# Antibody variants against a Chryseobacterium acyl carrier protein

Our target is an acyl carrier protein from Chryseobacterium.

Target sequence: MENNNPFLKVSDIKDLIRHLSDELNKRDDAEVVEFEVDLYWNIMDEELYNPYDEPGGFTMGSLTEDWEFLQKVVMGERQMIDYDLYKLASILKFLGKSNIIQKE

Starting antibody Fv: VH: QVQLVQSGAEVKKPGASVKVSCKASGYTFTKFGMHWVRQAPGQGLEWMGRISAKYGLTKYAPRLQDRVTMTRDTSTSTVYMELSSLRSEDTAVYYCARIMLTGGDYNDYWGQGTTVTVSS VL: DVVMTQSPLSLPVTLGQPASISCKSSQSLLSSEGITQLNWFQQRPGQSPRRLIYEGSNRDSGVPDRFSGSGSGTDFTLKISRVEAEDVGVYYCMQTYTGPYTFGQGTRLEIK

Predicted starting complex, target first:
Amino acid sequence: MENNNPFLKVSDIKDLIRHLSDELNKRDDAEVVEFEVDLYWNIMDEELYNPYDEPGGFTMGSLTEDWEFLQKVVMGERQMIDYDLYKLASILKFLGKSNIIQKE
Amino acid sequence: QVQLVQSGAEVKKPGASVKVSCKASGYTFTKFGMHWVRQAPGQGLEWMGRISAKYGLTKYAPRLQDRVTMTRDTSTSTVYMELSSLRSEDTAVYYCARIMLTGGDYNDYWGQGTTVTVSS
Amino acid sequence: DVVMTQSPLSLPVTLGQPASISCKSSQSLLSSEGITQLNWFQQRPGQSPRRLIYEGSNRDSGVPDRFSGSGSGTDFTLKISRVEAEDVGVYYCMQTYTGPYTFGQGTRLEIK
């Protein structure tokens, strides 16, 4: 059976992350982005990618908790694990609303 | 063998500054952060802050933030803590500590402590 | 700041008997992943501190199994099933849920 799923090369992911870092370097290091909201709803992974049925339930996340845990990784107090990518996704979604990239 | 060796005891007058060093050996210095914790005579432990050895990023306890500076030198595997505008209540033993707060495959390691005495 | 309150502050114990130390936090230390951000430290007389328990209940390597941590949310307990002479010292809980990280006041364990 032929595998037709798209794929991501790890090297391309690294290049994208470097590009994002370059965009953020255009900003003043002292600039802050305030959390105007904290709590957010998650759809369970099992249901998130099913376009045929409505989600059966939601979980609650916290941007400030996500940020605190990611900072522990950066500070060398915790090893990074796969679940931290979920936390990073929530932070990036929040940053998307803040116009951090497109500010003139 | 993981080892943290701190600089020697200091006697200071109020208003002076002190800089304590913490030299690490026996592990990959940039893989772990470093904490500073102090203990006044007969008192409990007080967290002062932390520094990322890899990036030099710092977080300080708000009570001390305007007087404390932490730095590191990756070439010598050494972390420094400087406390300025010293007061008598800053008399304490100052510890550096490598602590992995989660994922306990990594035991904590502490320096031997550096006694700082602030007196007139 | 998260306030950590220990009791008792002084704990005389007969050799071979159990000891129990309580620590309460002013807010929950339980992460959304279900991991308790609470540590226990021991400081023997004249020595640097040493961690015994991380994440509320996990013993560090080399810590005797007579030490156990339990609790959740805001109420935590360190137990020593049979106190030995080398257990004399001060015990601290420490929260690492959010900065600034904070310690309890300490519990001095003594042999009576």

Every structure and every shift in binding here is a computed prediction, with no measurement to confirm it.

## CDR-H3 and CDR-L1 around target R78

We begin with H:T102A, and predicted affinity is essentially unchanged. (H: and L: mark the antibody's heavy and light chains, target residues have no prefix, and each chain is numbered sequentially.) This CDR-H3 threonine rests against R78, and alanine does too, so the hydroxyl seems to add little. The starting design remains our baseline, the best so far, on which each round builds.

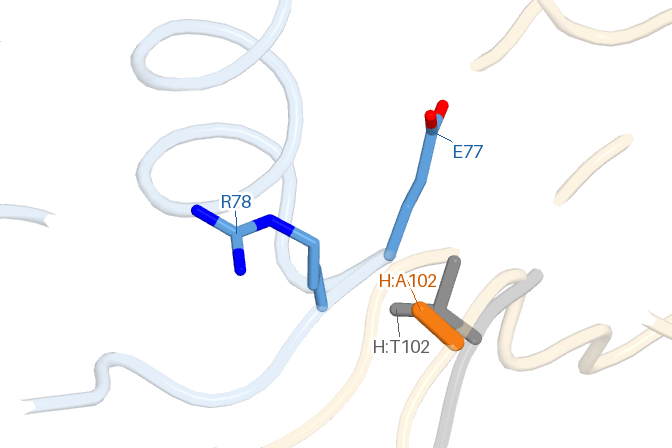
H:T102A beside E77 and R78, with the old side chain gray, the new one orange and target residues blue. Throughout, dashed lines are the polar contacts of just the one model drawn; a bond that most other predictions lack is treated as absent in the text.

Round 2 tries L:Q37W in CDR-L1, which is expected to enhance affinity. Glutamine touches only F69, whereas tryptophan also reaches K72 and R78. Its broad ring plausibly suits both the phenylalanine and the long aliphatic stems of those basic residues. Neighboring contacts shift too: the L:G99 backbone gains a hydrogen bond to E68, while H:T102 eases away from R78. We carry this mutation forward.

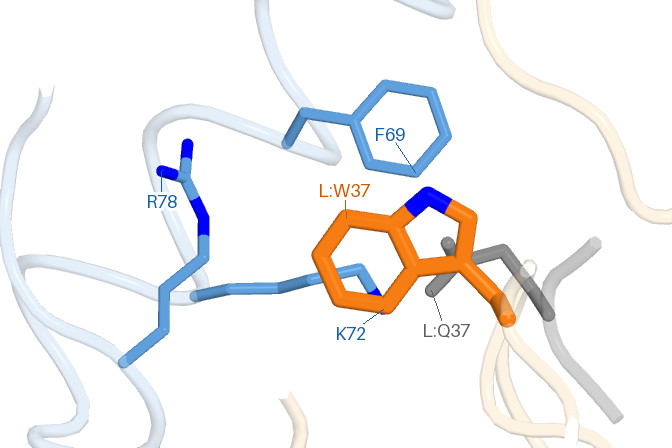
L:Q37W with target residues F69, K72 and R78.

## CDR-H2 and the other loops along target M75 to Q79

In round 3, H:S52I is predicted to bind far more weakly. The CDR-H2 serine lies against M75, but the isoleucine variant cannot be placed reliably on the target, so we have no new contacts to inspect. One reading is that this spot has too little room for a larger, branched side chain. We keep serine.

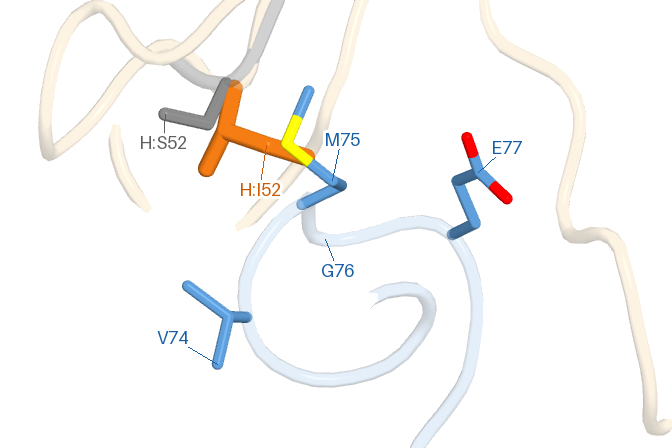
H:S52I laid onto the baseline's pose, near V74, M75, G76 and E77.

Round 4 combines H:S52I/H:L101N/L:E33Y/L:W37V, and predicted affinity decreases sharply. Again there is no trustworthy pose. Tyrosine cannot reproduce the salt bridge from L:E33 to K87, valine lacks the reach of L:W37, and asparagine puts a polar group where H:L101 leans on E77. Yet H:S52I causes a large drop alone, so we cannot assign a cost to its companions. The baseline stands.

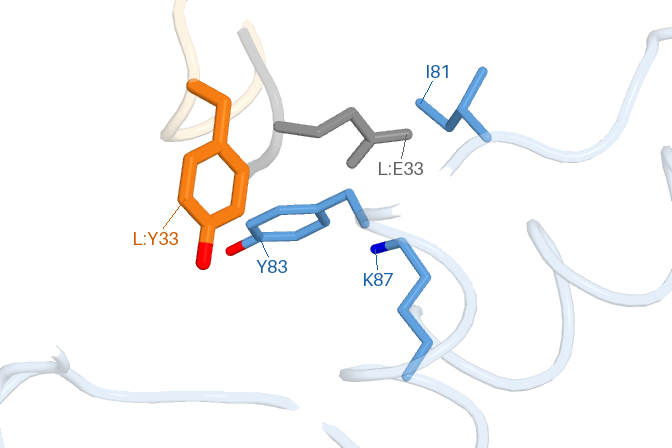
L:E33Y laid onto the baseline's pose, near I81, Y83 and K87.

Round 5, H:M100W/H:D108N/L:W37F/L:G99T, is predicted to bind about as well as the baseline. In CDR-H3, tryptophan extends methionine's contact with E77 and R78 to G76 and Q79. In CDR-L3, threonine adds a side-chain hydrogen bond to E68. Meanwhile, L:F37 keeps F69 and K72 but loses R78, and neither residue at H:108 steadily engages the target. Gains and losses may cancel, or each may be small. We adopt none of these mutations here.

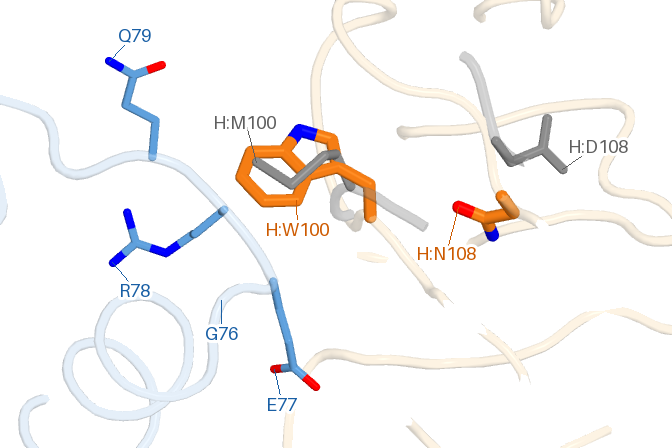
H:M100W/H:D108N with the target loop from G76 to Q79.

With H:I51P/H:S52D/H:L101I/L:G99A, round 6 is predicted to bind much worse. In the baseline, H:I51 only grazes M75, H:S52 sits against it, and the backbones of H:L101 and L:G99 bond to E77 and E68, respectively. The variant has no dependable placement. Proline might distort CDR-H2, and aspartate might bury a charge beside methionine, but this round isolates neither. We set it aside.

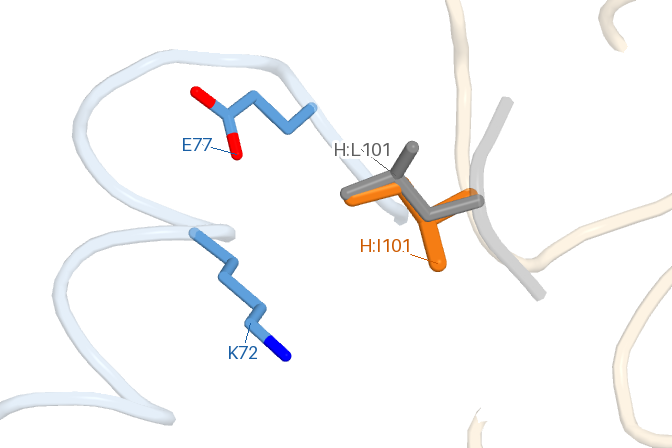
H:L101I next to target K72 and E77.

Round 7 brings H:R50M/H:S52T/H:Y106F/L:Y97H, a set expected to reduce affinity greatly. Methionine cannot form the salt bridge that H:R50 makes with E77. The aromatic swaps alter H:Y106, which touches Q79, and L:Y97, which bonds to E65 and lies against F69. With the new pose uncertain, the cause stays open, though H:S52 has once more been enlarged. Our baseline is unchanged.

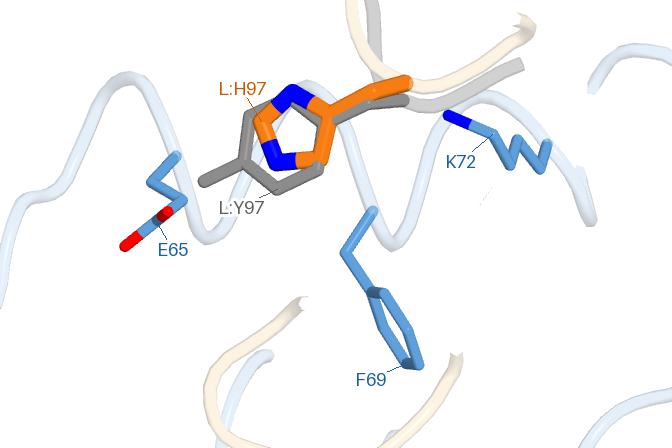
L:Y97H among target residues E65, F69 and K72.

Round 8 makes the single mutation H:R50I, and predicted affinity increases. Notice that the salt bridge to E77 is gone, while isoleucine preserves the packing against M75 and E77. Nearby, H:K59 now touches Q71, and H:H35 loses its contact with E77. Burying arginine means stripping water from a charged group, and this salt bridge may not repay that cost; a compact hydrophobic residue may simply fit better beside M75. H:I50 joins the baseline.

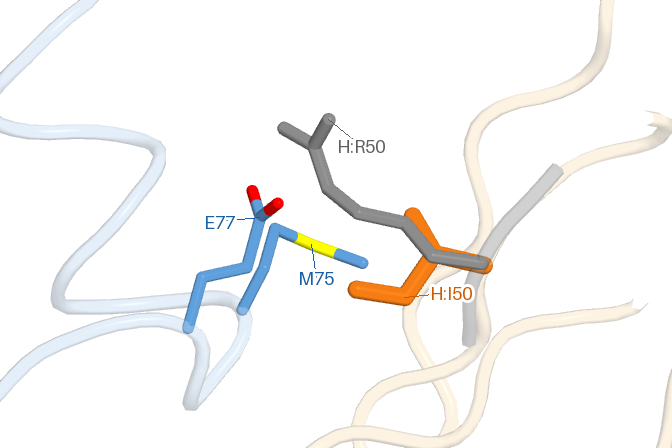
H:R50I facing target M75 and E77.

## The light chain and its neighbors along the target helices

Round 9, H:M100W/L:S31A/L:T98L/L:G99T, is predicted to bind more tightly. Tryptophan again spreads across G76 to Q79, and L:A31 keeps serine's contact with F69. Much of the change gathers around E68. L:L98 settles against it where threonine only brushed it, L:T99 adds packing and a side-chain hydrogen bond to the existing backbone bond, and H:K59 forms a salt bridge with it. L:S32 also trades its bonds to E65 for contact with Y83.

All four mutations enter the baseline, but we cannot credit any one. H:M100W and L:G99T also appear in the neutral round 5, with different partners and with arginine still at H:50.

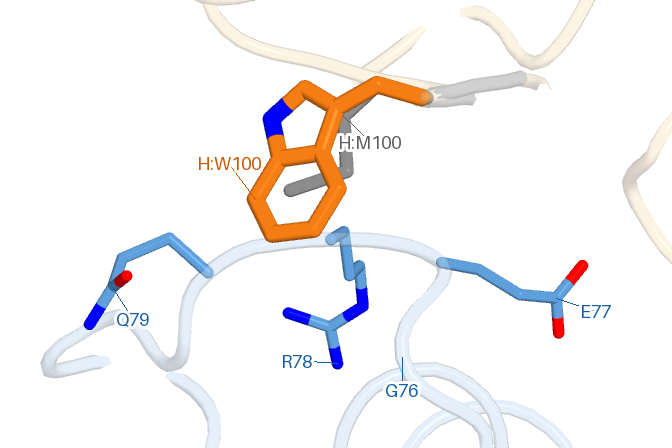
H:M100W alongside G76, E77, R78 and Q79.

In round 10, L:S32N leaves predicted affinity about level. Serine hydrogen-bonds to Y83 and K87; asparagine loses those bonds but still rests on Y83, and L:W37 picks up contact with F69. The bonds may be worth little more than bonds to water, or the added packing may compensate. Serine stays.

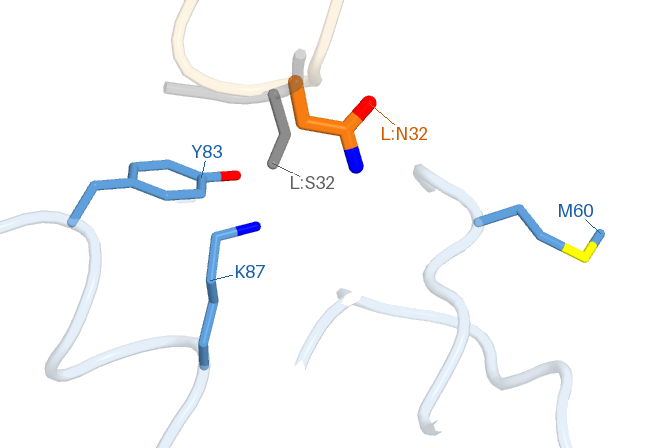
L:S32N with target M60, Y83 and K87.

Round 11 tests L:Y97K, with no appreciable change in predicted binding. The tyrosine hydrogen-bonds to E65 and lies against E65 and F69. Lysine gives up F69 but forms a salt bridge with E65, and the backbone bond to K72 survives. This looks like an even exchange, and we keep tyrosine.

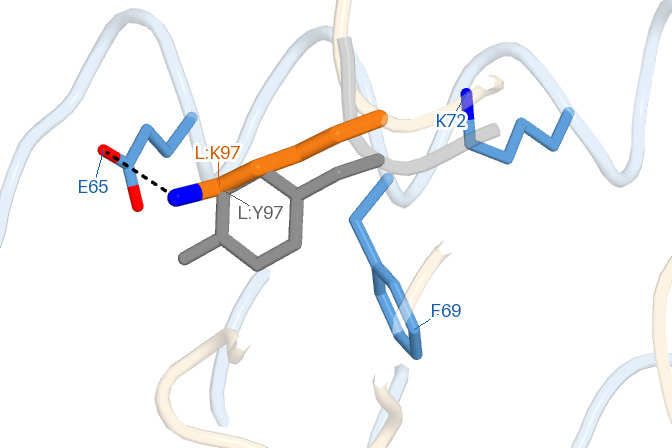
L:Y97K near target E65, F69 and K72.

Round 12 puts L:Y97L at the same site, and predicted affinity again holds steady. Leucine retains only the backbone bond to K72, while L:L98 now reaches E65 and L:W37 reaches F69. Since three quite different side chains fare alike, the backbone may matter most here, with neighbors covering for lost packing. The baseline stays as it is.

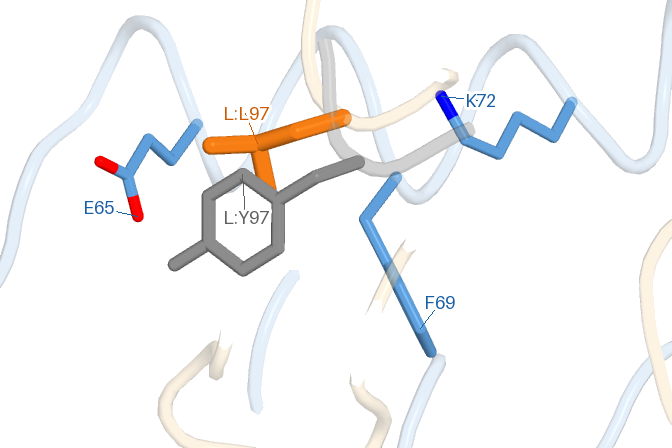
L:Y97L with E65, F69 and K72 of the target.

For round 13, H:I50Y/H:T102P/L:E33G/L:Y97T, predicted affinity decreases steeply. No reliable complex emerges, so we can only reason from the baseline. Tyrosine may crowd the space H:I50 occupies by M75 and E77. Proline could bend CDR-H3 right beside the H:L101 backbone bond to E77. Glycine removes the side chain that touches I81 and Y83 and pairs with K87. L:97 has tolerated other replacements, though threonine is untested alone. We take none of these forward.

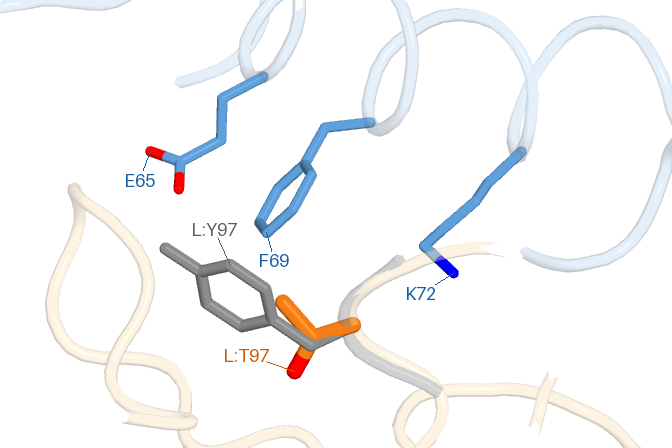
L:Y97T beside target E65, F69 and K72.

Round 14 tries L:W37F alone, and it is predicted to bind about equally well. In this baseline, tryptophan contacts K72 and R78. Phenylalanine contacts F69 and K72, while H:T102 closes in on R78. A smaller aromatic ring apparently does the job too, but offers no clear gain, so tryptophan remains.

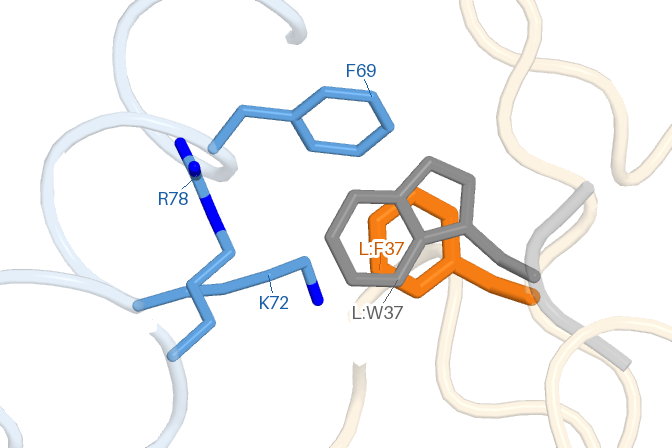
L:W37F among target F69, K72 and R78.

Round 15, H:S52V/H:L101I/L:T96S/L:Y101R, is expected to reduce affinity by a wide margin. This time we have a pose to read. H:V52 still touches M75, and H:I101 and L:S96 keep their backbone bonds to E77 and K72, respectively. L:Y101, which hydrogen-bonds to both K72 and E77, becomes an arginine that forms salt bridges with E68 and E77 but brings positive charge close to K72. Elsewhere, H:Y55 comes away from V74. Charge repulsion, crowding in CDR-H2, or both could outweigh the new bridges. We stay with the baseline.

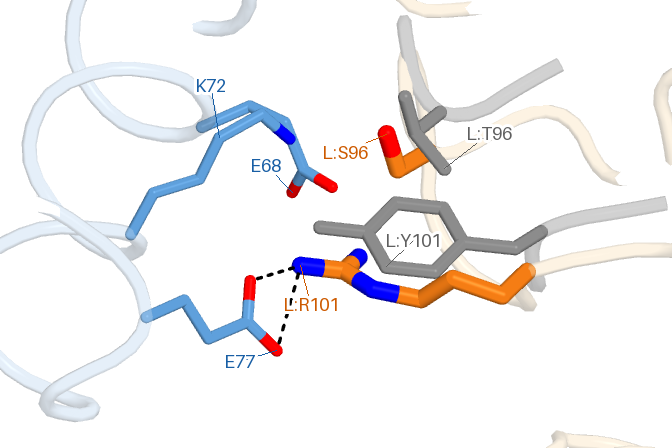
L:Y101R/L:T96S with target E68, K72 and E77.

In round 16, L:T99S makes little difference to predicted affinity. Serine preserves both the backbone and side-chain hydrogen bonds to E68 and gives up threonine's packing there. That suggests the methyl group is dispensable. We retain threonine.

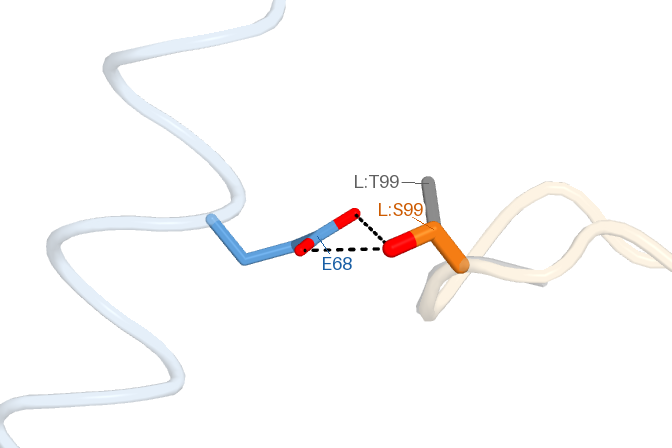
L:T99S next to target E68.

## The interface as a whole

The best design is the round 9 variant, carrying H:R50I/H:M100W/L:S31A/L:Q37W/L:T98L/L:G99T. It is predicted to bind far more tightly than the start, with moderate confidence in the modelled interface.

Final antibody Fv: VH: QVQLVQSGAEVKKPGASVKVSCKASGYTFTKFGMHWVRQAPGQGLEWMGIISAKYGLTKYAPRLQDRVTMTRDTSTSTVYMELSSLRSEDTAVYYCARIWLTGGDYNDYWGQGTTVTVSS VL: DVVMTQSPLSLPVTLGQPASISCKSSQSLLASEGITWLNWFQQRPGQSPRRLIYEGSNRDSGVPDRFSGSGSGTDFTLKISRVEAEDVGVYYCMQTYLTPYTFGQGTRLEIK

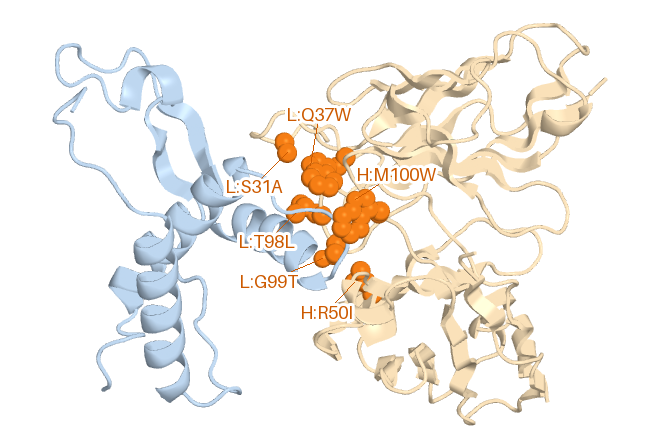
The whole final complex, with the target pale blue, the antibody pale orange and side chains that differ from the start as orange spheres.

So what does this target want? The clearest predictions come from single mutations. They favor an aromatic ring at L:37 against the F69, K72 and R78 patch, a compact hydrophobic isoleucine over arginine at H:50, and a small serine at H:52 beside M75.

Other features are favored only in combination: a broad ring at H:100 over the G76 to Q79 loop, alanine at L:31, and leucine at L:98 with a small hydroxyl side chain at L:99 facing E68. The best model also retains backbone bonds from H:G33 and H:L101 to the M75 to E77 stretch, and from L:T96 and L:Y97 to K72. L:Y101 links K72 with E77, and the acidic L:E33 pairs with K87. The side chains at H:102, L:32 and L:97 look more forgiving.

The predictions argue against enlarging H:S52, since every variant that does so fares far worse. Less certainly, they discourage proline in these heavy-chain loops, a bulky ring at H:50, loss of the acid at L:33 and positive charge beside K72. Overall, they favor well-fitted packing around preserved backbone hydrogen bonds over simply adding salt bridges.